# Designing an antibody Fv against a phage integrase SAM-like domain-containing protein

The target was a phage integrase SAM-like domain-containing protein from Bacteroidota.

Target sequence: MGKVKLRKKPISKGRMTLYLDIYPPVPNLNKKKFIRFHYLRLYIYQSPKLKVEKTHNRETLNLAKNICAKRQLEIQNRSV

Starting Fv, numbered sequentially along each chain: VH: EVQLVESGGGLVQPGGSLRLSCAASGFSFSLYEIHWVRQAPGKGLEWVASIGADDGLTYYADSVKGRFTISADTSKNTAYLQMNSLRAEDTAVYYCARGNHDPKKDSGYYFDYWGQGTLVTVSS VL: DIQMTQSPSSLSASVGDRVTITCRASQSFSDDVAWYQQKPGKAPKLLIYSDSKLHSGVPSRFSGSRSGTDFTLTISSLQPEDFATYYCQQNDGQSVTFGQGTKVEIK

Every structure and outcome here came from computational prediction, and none was measured in a lab.

## Design 1: VH L31->Y + VH G52->W

VH L31->Y + VH G52->W strengthened the modelled interaction and became the running best. The tyrosine kept leucine's packing against target K8, P10 and M16 and added K9. The tryptophan lay against target R7, which glycine had only grazed. Aromatic rings suit the long side chains of lysine and arginine, and this may have outweighed the loss of VH D106's backbone hydrogen bonds to target R36 and F37.

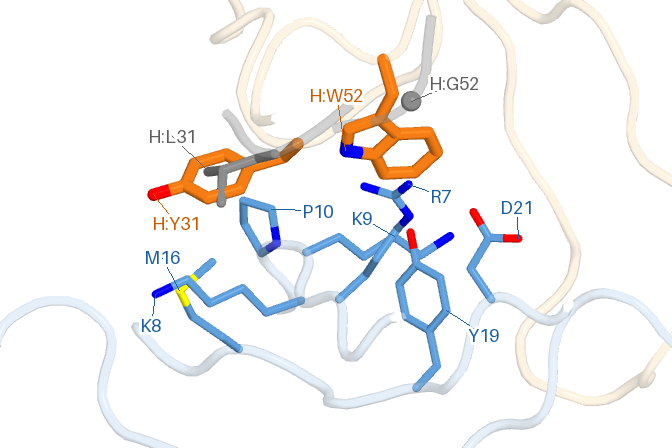
VH L31->Y + VH G52->W near target R7, K8, K9, P10 and M16, with old side chains gray, new ones orange and target residues blue. In every panel, a dashed line is a polar contact in that particular model; the text counts only contacts that most of the models share.

## Design 2: VH Y31->I + VL F29->L

VH Y31->I + VL F29->L underperformed the running best in silico. Of the tyrosine's target partners, isoleucine retained only P10. VL F29 had covered target L29, K32, K33 and F34, whereas leucine merely brushed K32 and K33. The smaller aliphatic side chains apparently could not span these surfaces.

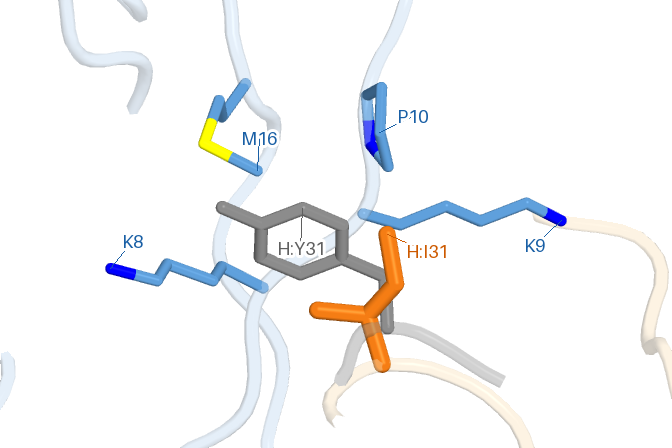
VH Y31->I beside target K8, K9, P10 and M16.

## Design 3: VH H101->F + VL F29->Y

The modelled interaction got weaker with VH H101->F + VL F29->Y. Phenylalanine still rested on target Y19 and F37 but, lacking histidine's ring nitrogens, lost the hydrogen bond to Y39, along with the packing there. VL Y29 added contact with target P27, which seemingly did not compensate.

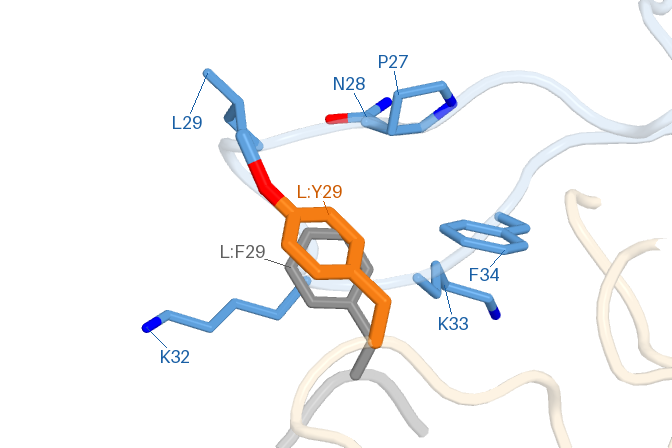
VL F29->Y beside target P27, L29, K32, K33 and F34.

## Design 4: VH Y31->N + VH Y32->A

VH Y31->N + VH Y32->A was predicted to be damaging. Asparagine only skimmed target K8 and M16, and alanine gave up a light touch on P10. Losing the broad packing of VH Y31 was the likelier cause, though the substitutions were not tested separately.

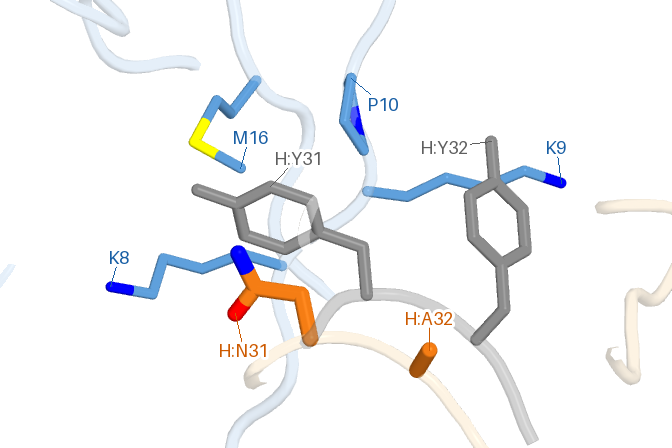
VH Y31->N + VH Y32->A facing target K8, K9, P10 and M16.

## Design 5: VH K105->S + VL D92->E

VH K105->S + VL D92->E was predicted to be tolerated, with no clear change, so design 1 remained the running best. Both positions were peripheral before and after, with VH 105 grazing target F37 and VL 92 grazing target F34.

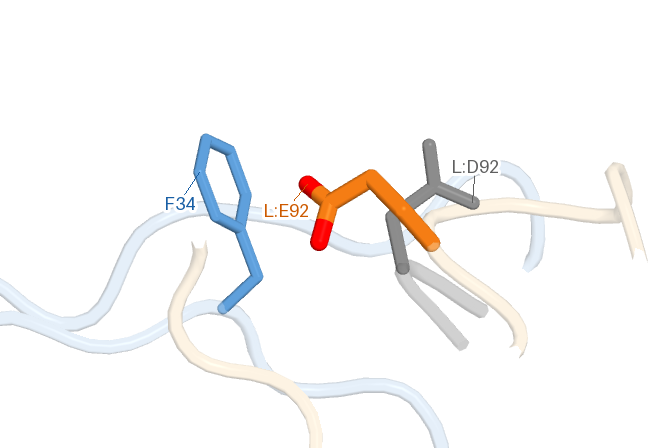
VL D92->E next to target F34.

## Design 6: VH D106->E + VL D32->I

VH D106->E + VL D32->I outperformed the running best in silico and replaced it. The glutamate, in CDR-H3, kept the packing on target I35 and restored backbone hydrogen bonds with R36 and F37. Its extra length may have let the loop settle against the target's backbone. The isoleucine surrendered a salt bridge to target K33 and found no lasting partner.

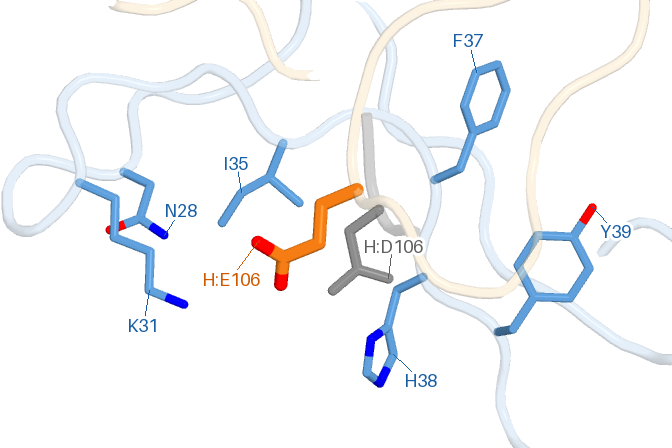
VH D106->E among target K31, I35, F37 and H38.

## Design 7: VH L57->I + VH H101->T

With VH L57->I + VH H101->T, the modelled interaction weakened. Isoleucine leaned on target K5 instead of Y23. Threonine preserved histidine's hydrogen bonds to target K9 and Y39 but lost contact with Y19 and packing on Y39. VH Y59's hydrogen bond to target R36 also disappeared, leaving several possible causes.

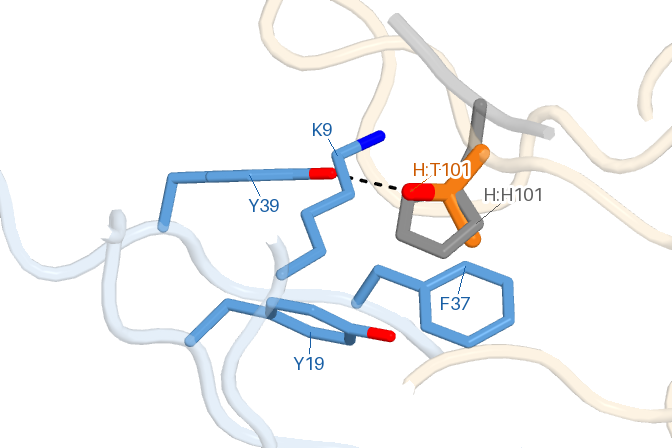
VH H101->T near target K9, Y19, F37 and Y39.

## Design 8: VL I32->D + VL D92->W

VL I32->D + VL D92->W underperformed in silico. The local contacts did not explain this, since aspartate recovered the salt bridge to target K33 and tryptophan turned a light touch on F34 into packing. The cost may have come in CDR-H2, where VH W52 lost a hydrogen bond to target D21 and VH L57 slipped off target Y23.

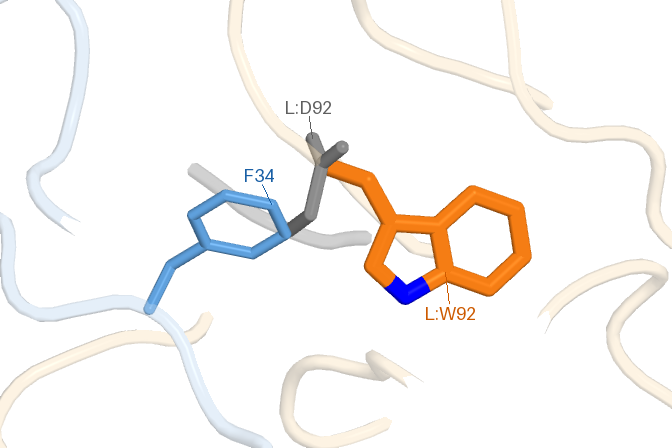
VL D92->W next to target F34.

## Design 9: VH P103->E + VL Q94->G

VH P103->E + VL Q94->G was predicted to be damaging. Glutamate stayed against target Y39 but lost proline's backbone hydrogen bond to R41 and formed no salt bridge. Glycine removed the side chain that had rested on target Y23 and P25, probably loosening that edge of the interface.

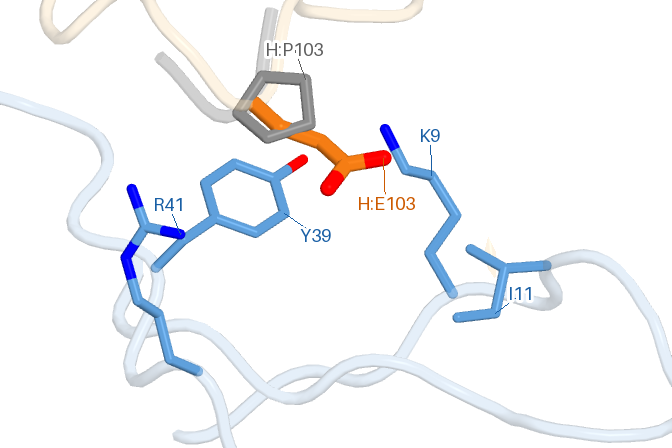
VH P103->E near target K9, I11, Y39 and R41.

## Design 10: VH H101->T + VL N91->E

The modelled interaction got far weaker with VH H101->T + VL N91->E. The Fv could not be placed reliably, so no new contacts could be read. Previously, VH H101 had engaged target K9, Y19, F37 and Y39, while VL N91 had no stable target contact. An indirect effect of the new charge on nearby loops was one possibility.

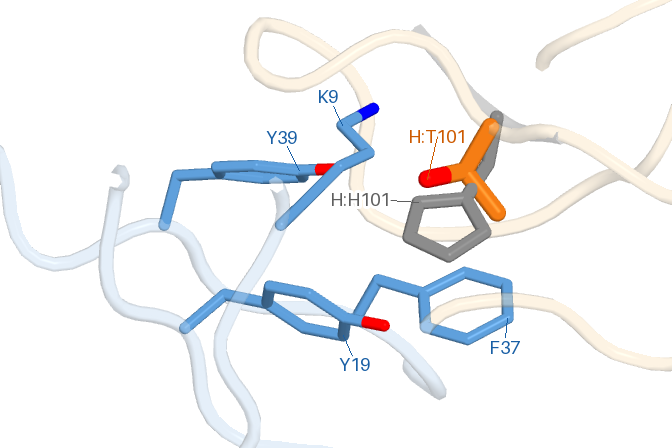
VH H101->T, laid onto the earlier design's pose, near target K9, Y19, F37 and Y39.

## Design 11: VL G93->N + VL Q94->K

In silico, VL G93->N + VL Q94->K underperformed the running best. Asparagine gained packing on target P25 and F34 but lost glycine's backbone hydrogen bond to R36. Lysine gave up glutamine's packing on target Y23 and P25. CDR-L3 may have needed glycine's flexibility, and added positive charge probably suited this basic target poorly.

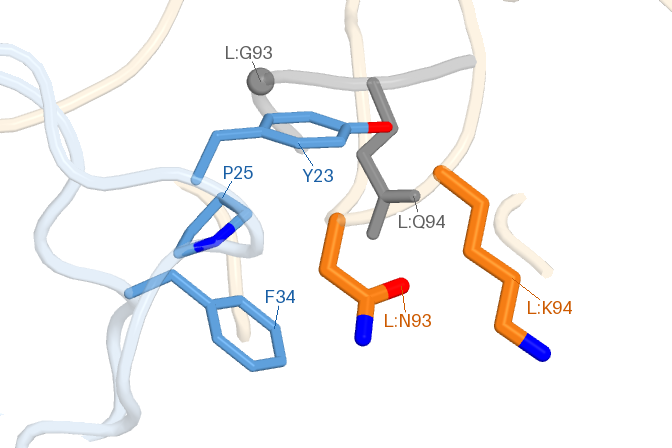
VL G93->N + VL Q94->K near target Y23, P25 and F34, with the old binder laid onto the new pose.

## Design 12: VH P103->E + VH G108->S + VH Y109->I

VH P103->E + VH G108->S + VH Y109->I weakened the modelled interaction. Glutamate traded the backbone hydrogen bond to target R41 for packing and a salt bridge, while the other positions kept similar contacts with target F37. The clearer losses were more distant: VH L57's packing on target Y23 and VH Y59's hydrogen bond to target R36.

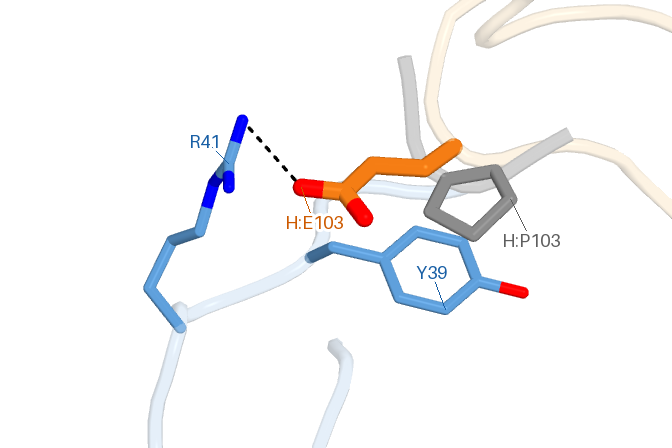
VH P103->E beside target Y39 and R41.

## Design 13: VH D55->Y + VH G108->Y + VL F29->Y

VH D55->Y + VH G108->Y + VL F29->Y was predicted to be severely damaging. No dependable pose emerged, so any explanation was tentative. VH Y55 could not keep aspartate's salt bridge to target R7, and a ring at VH 108 may have crowded CDR-H3 beside target F37. VL F29, previously against target K32 and F34, gained only a hydroxyl.

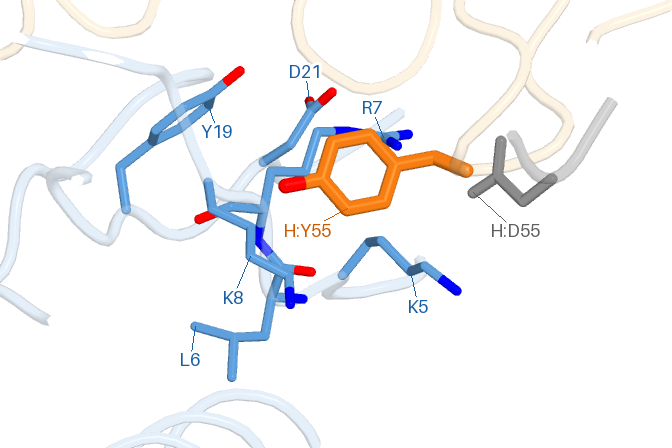
VH D55->Y, laid onto the earlier design's pose, near target K5, R7, Y19 and D21.

## Design 14: VH Y31->F + VH H101->T

VH Y31->F + VH H101->T underperformed by a wide margin in silico. Phenylalanine matched tyrosine's packing on target K8, P10 and M16, while threonine again lost Y19 and the packing on Y39. Elsewhere, VH Y32, L57 and Y59 lost interactions with target K9, Y23 and R36, respectively. This suggested a broader loosening but did not fully explain the size of the drop.

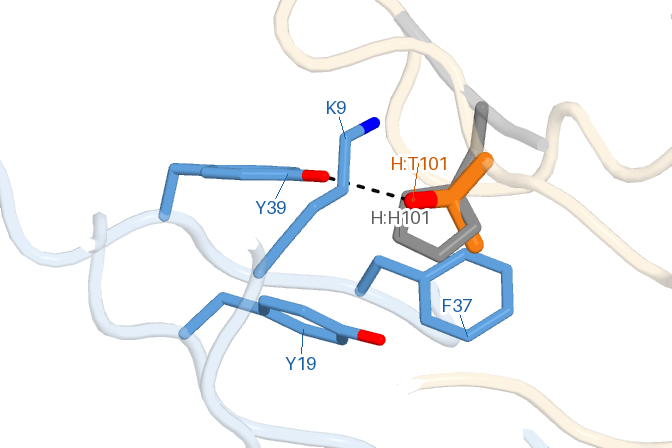
VH H101->T facing target K9, Y19, F37 and Y39.

## Design 15: VH L57->P + VH G108->R

The modelled interaction became much weaker with VH L57->P + VH G108->R. Proline abandoned target Y23, and neighboring VH W52 and Y59 lost their hydrogen bonds to target D21 and R36, suggesting a distorted CDR-H2. Arginine, replacing a glycine that had brushed target F37, brought positive charge toward a basic surface while only skimming F34 and F37.

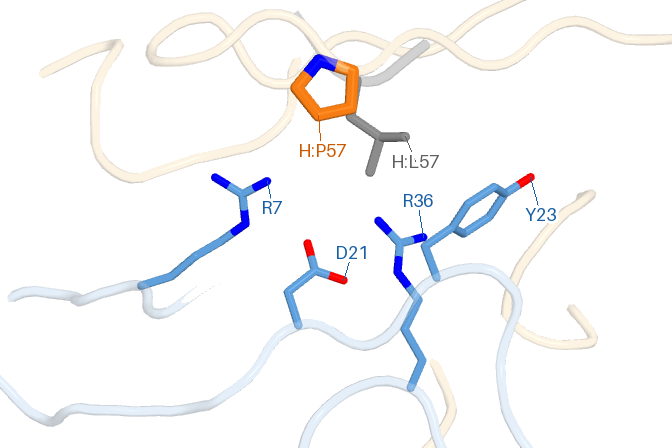
VH L57->P near target R7, D21, Y23 and R36.

## Design 16: VH H101->T + VH P103->E + VH K104->D

VH H101->T + VH P103->E + VH K104->D was predicted to be advantageous and became the running best. Both acids formed salt bridges with target R41, which the lysine had only grazed. VH E103 also kept the backbone hydrogen bond to R41, and VH E106 gained a salt bridge to target K31. Threonine again gave up target Y19 but held K9, F37 and Y39.

VH T101 and E103 had each appeared only in weaker predictions until then. The charge reversal at VH 104 was therefore a plausible difference, although the substitutions may have worked only together.

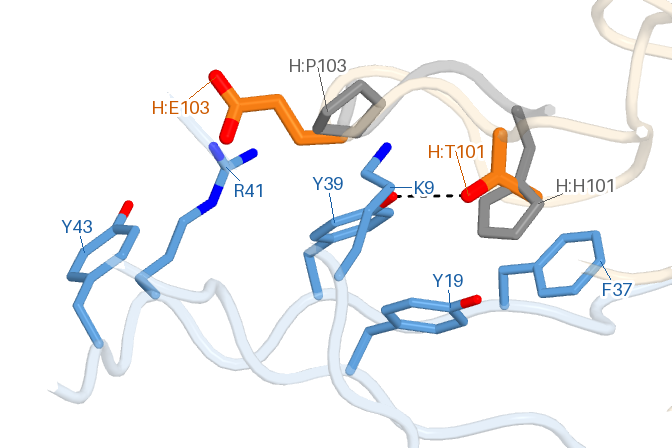
VH H101->T + VH P103->E near target K9, Y19, F37, Y39 and R41.

## Design 17: VH Y32->M + VH W52->H + VH L57->Q

VH Y32->M + VH W52->H + VH L57->Q underperformed the new running best in silico. Methionine kept target K9 but lost P10. Histidine hydrogen-bonded to target R7 instead of D21, and glutamine exchanged packing on Y23 for a hydrogen bond to K5. The new polar contacts apparently did not repay these losses.

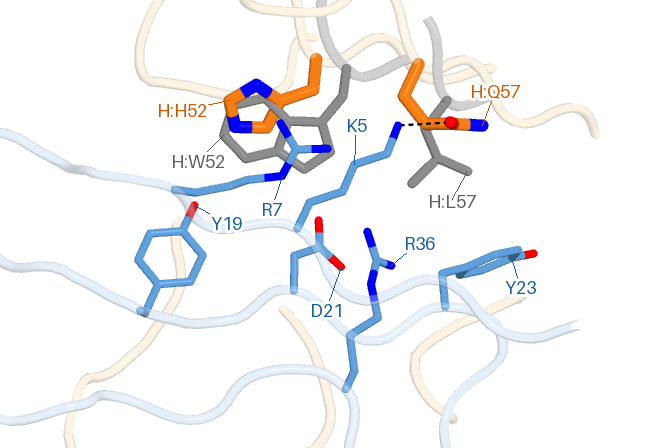
VH W52->H + VH L57->Q near target K5, R7, D21 and Y23.

## Design 18: VH D55->E + VH Y59->R

VH D55->E + VH Y59->R made the modelled interaction far weaker. Glutamate reproduced aspartate's contacts with target K5 and R7. Arginine still lay against target Y23 but replaced tyrosine's hydrogen bond to R36 with a nearby like charge, making repulsion the likelier cause.

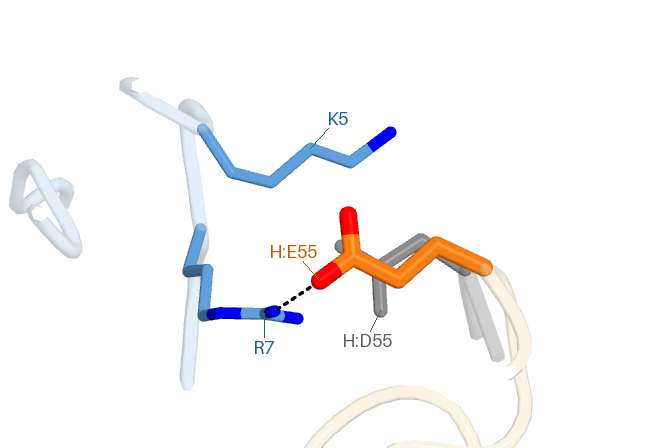
VH D55->E beside target K5 and R7.

## What this target wants from a binder

Design 16 was the overall best and far outperformed the starting Fv in silico. It carried VH L31->Y + VH G52->W + VH H101->T + VH P103->E + VH K104->D + VH D106->E + VL D32->I.

Final Fv: VH: EVQLVESGGGLVQPGGSLRLSCAASGFSFSYYEIHWVRQAPGKGLEWVASIWADDGLTYYADSVKGRFTISADTSKNTAYLQMNSLRAEDTAVYYCARGNTDEDKESGYYFDYWGQGTLVTVSS VL: DIQMTQSPSSLSASVGDRVTITCRASQSFSDIVAWYQQKPGKAPKLLIYSDSKLHSGVPSRFSGSRSGTDFTLTISSLQPEDFATYYCQQNDGQSVTFGQGTKVEIK

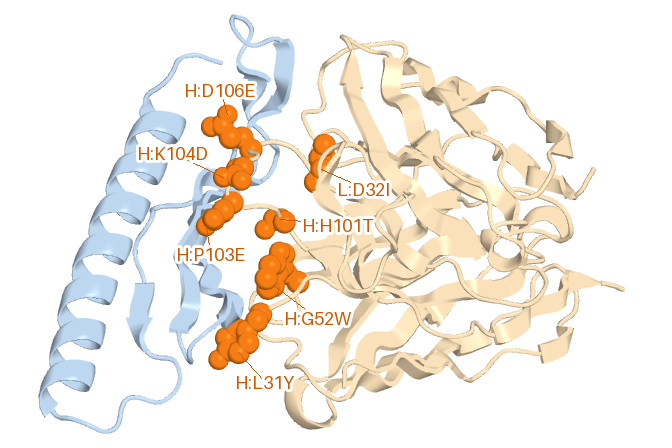
The final complex, with the target pale blue, the binder pale orange and side chains that differ from the start as orange spheres.

Because substitutions always came in groups, preferences at single positions remained inferences. Along the target's strands, the predictions favored large aromatics: VH Y31 against target K8, P10 and M16, and VH W52 against target R7. Around target Y23 and R36, they favored keeping the packing of VH L57, the packing and hydrogen bonds of VH Y59 and VL Q94, and the backbone bond of VL G93. Aromatic VL F29 and VH Y109 covered target F34 and F37.

The predictions also favored acids placed beside particular basic residues: VH D55 at target R7, VH E103 and D104 together at target R41, and VH E106 at target K31 and K33, with its backbone paired to R36 and F37. VH 101 suited a side chain able to hydrogen-bond to target Y39, though threonine came out ahead only alongside the acidic pair.

They disfavored shrinking VH 31, proline at VH 57, bulk at VH 108, and positive charge at VH 59 or VL 94. A new local contact was often not enough when existing ones around target Y23 and R36 were lost.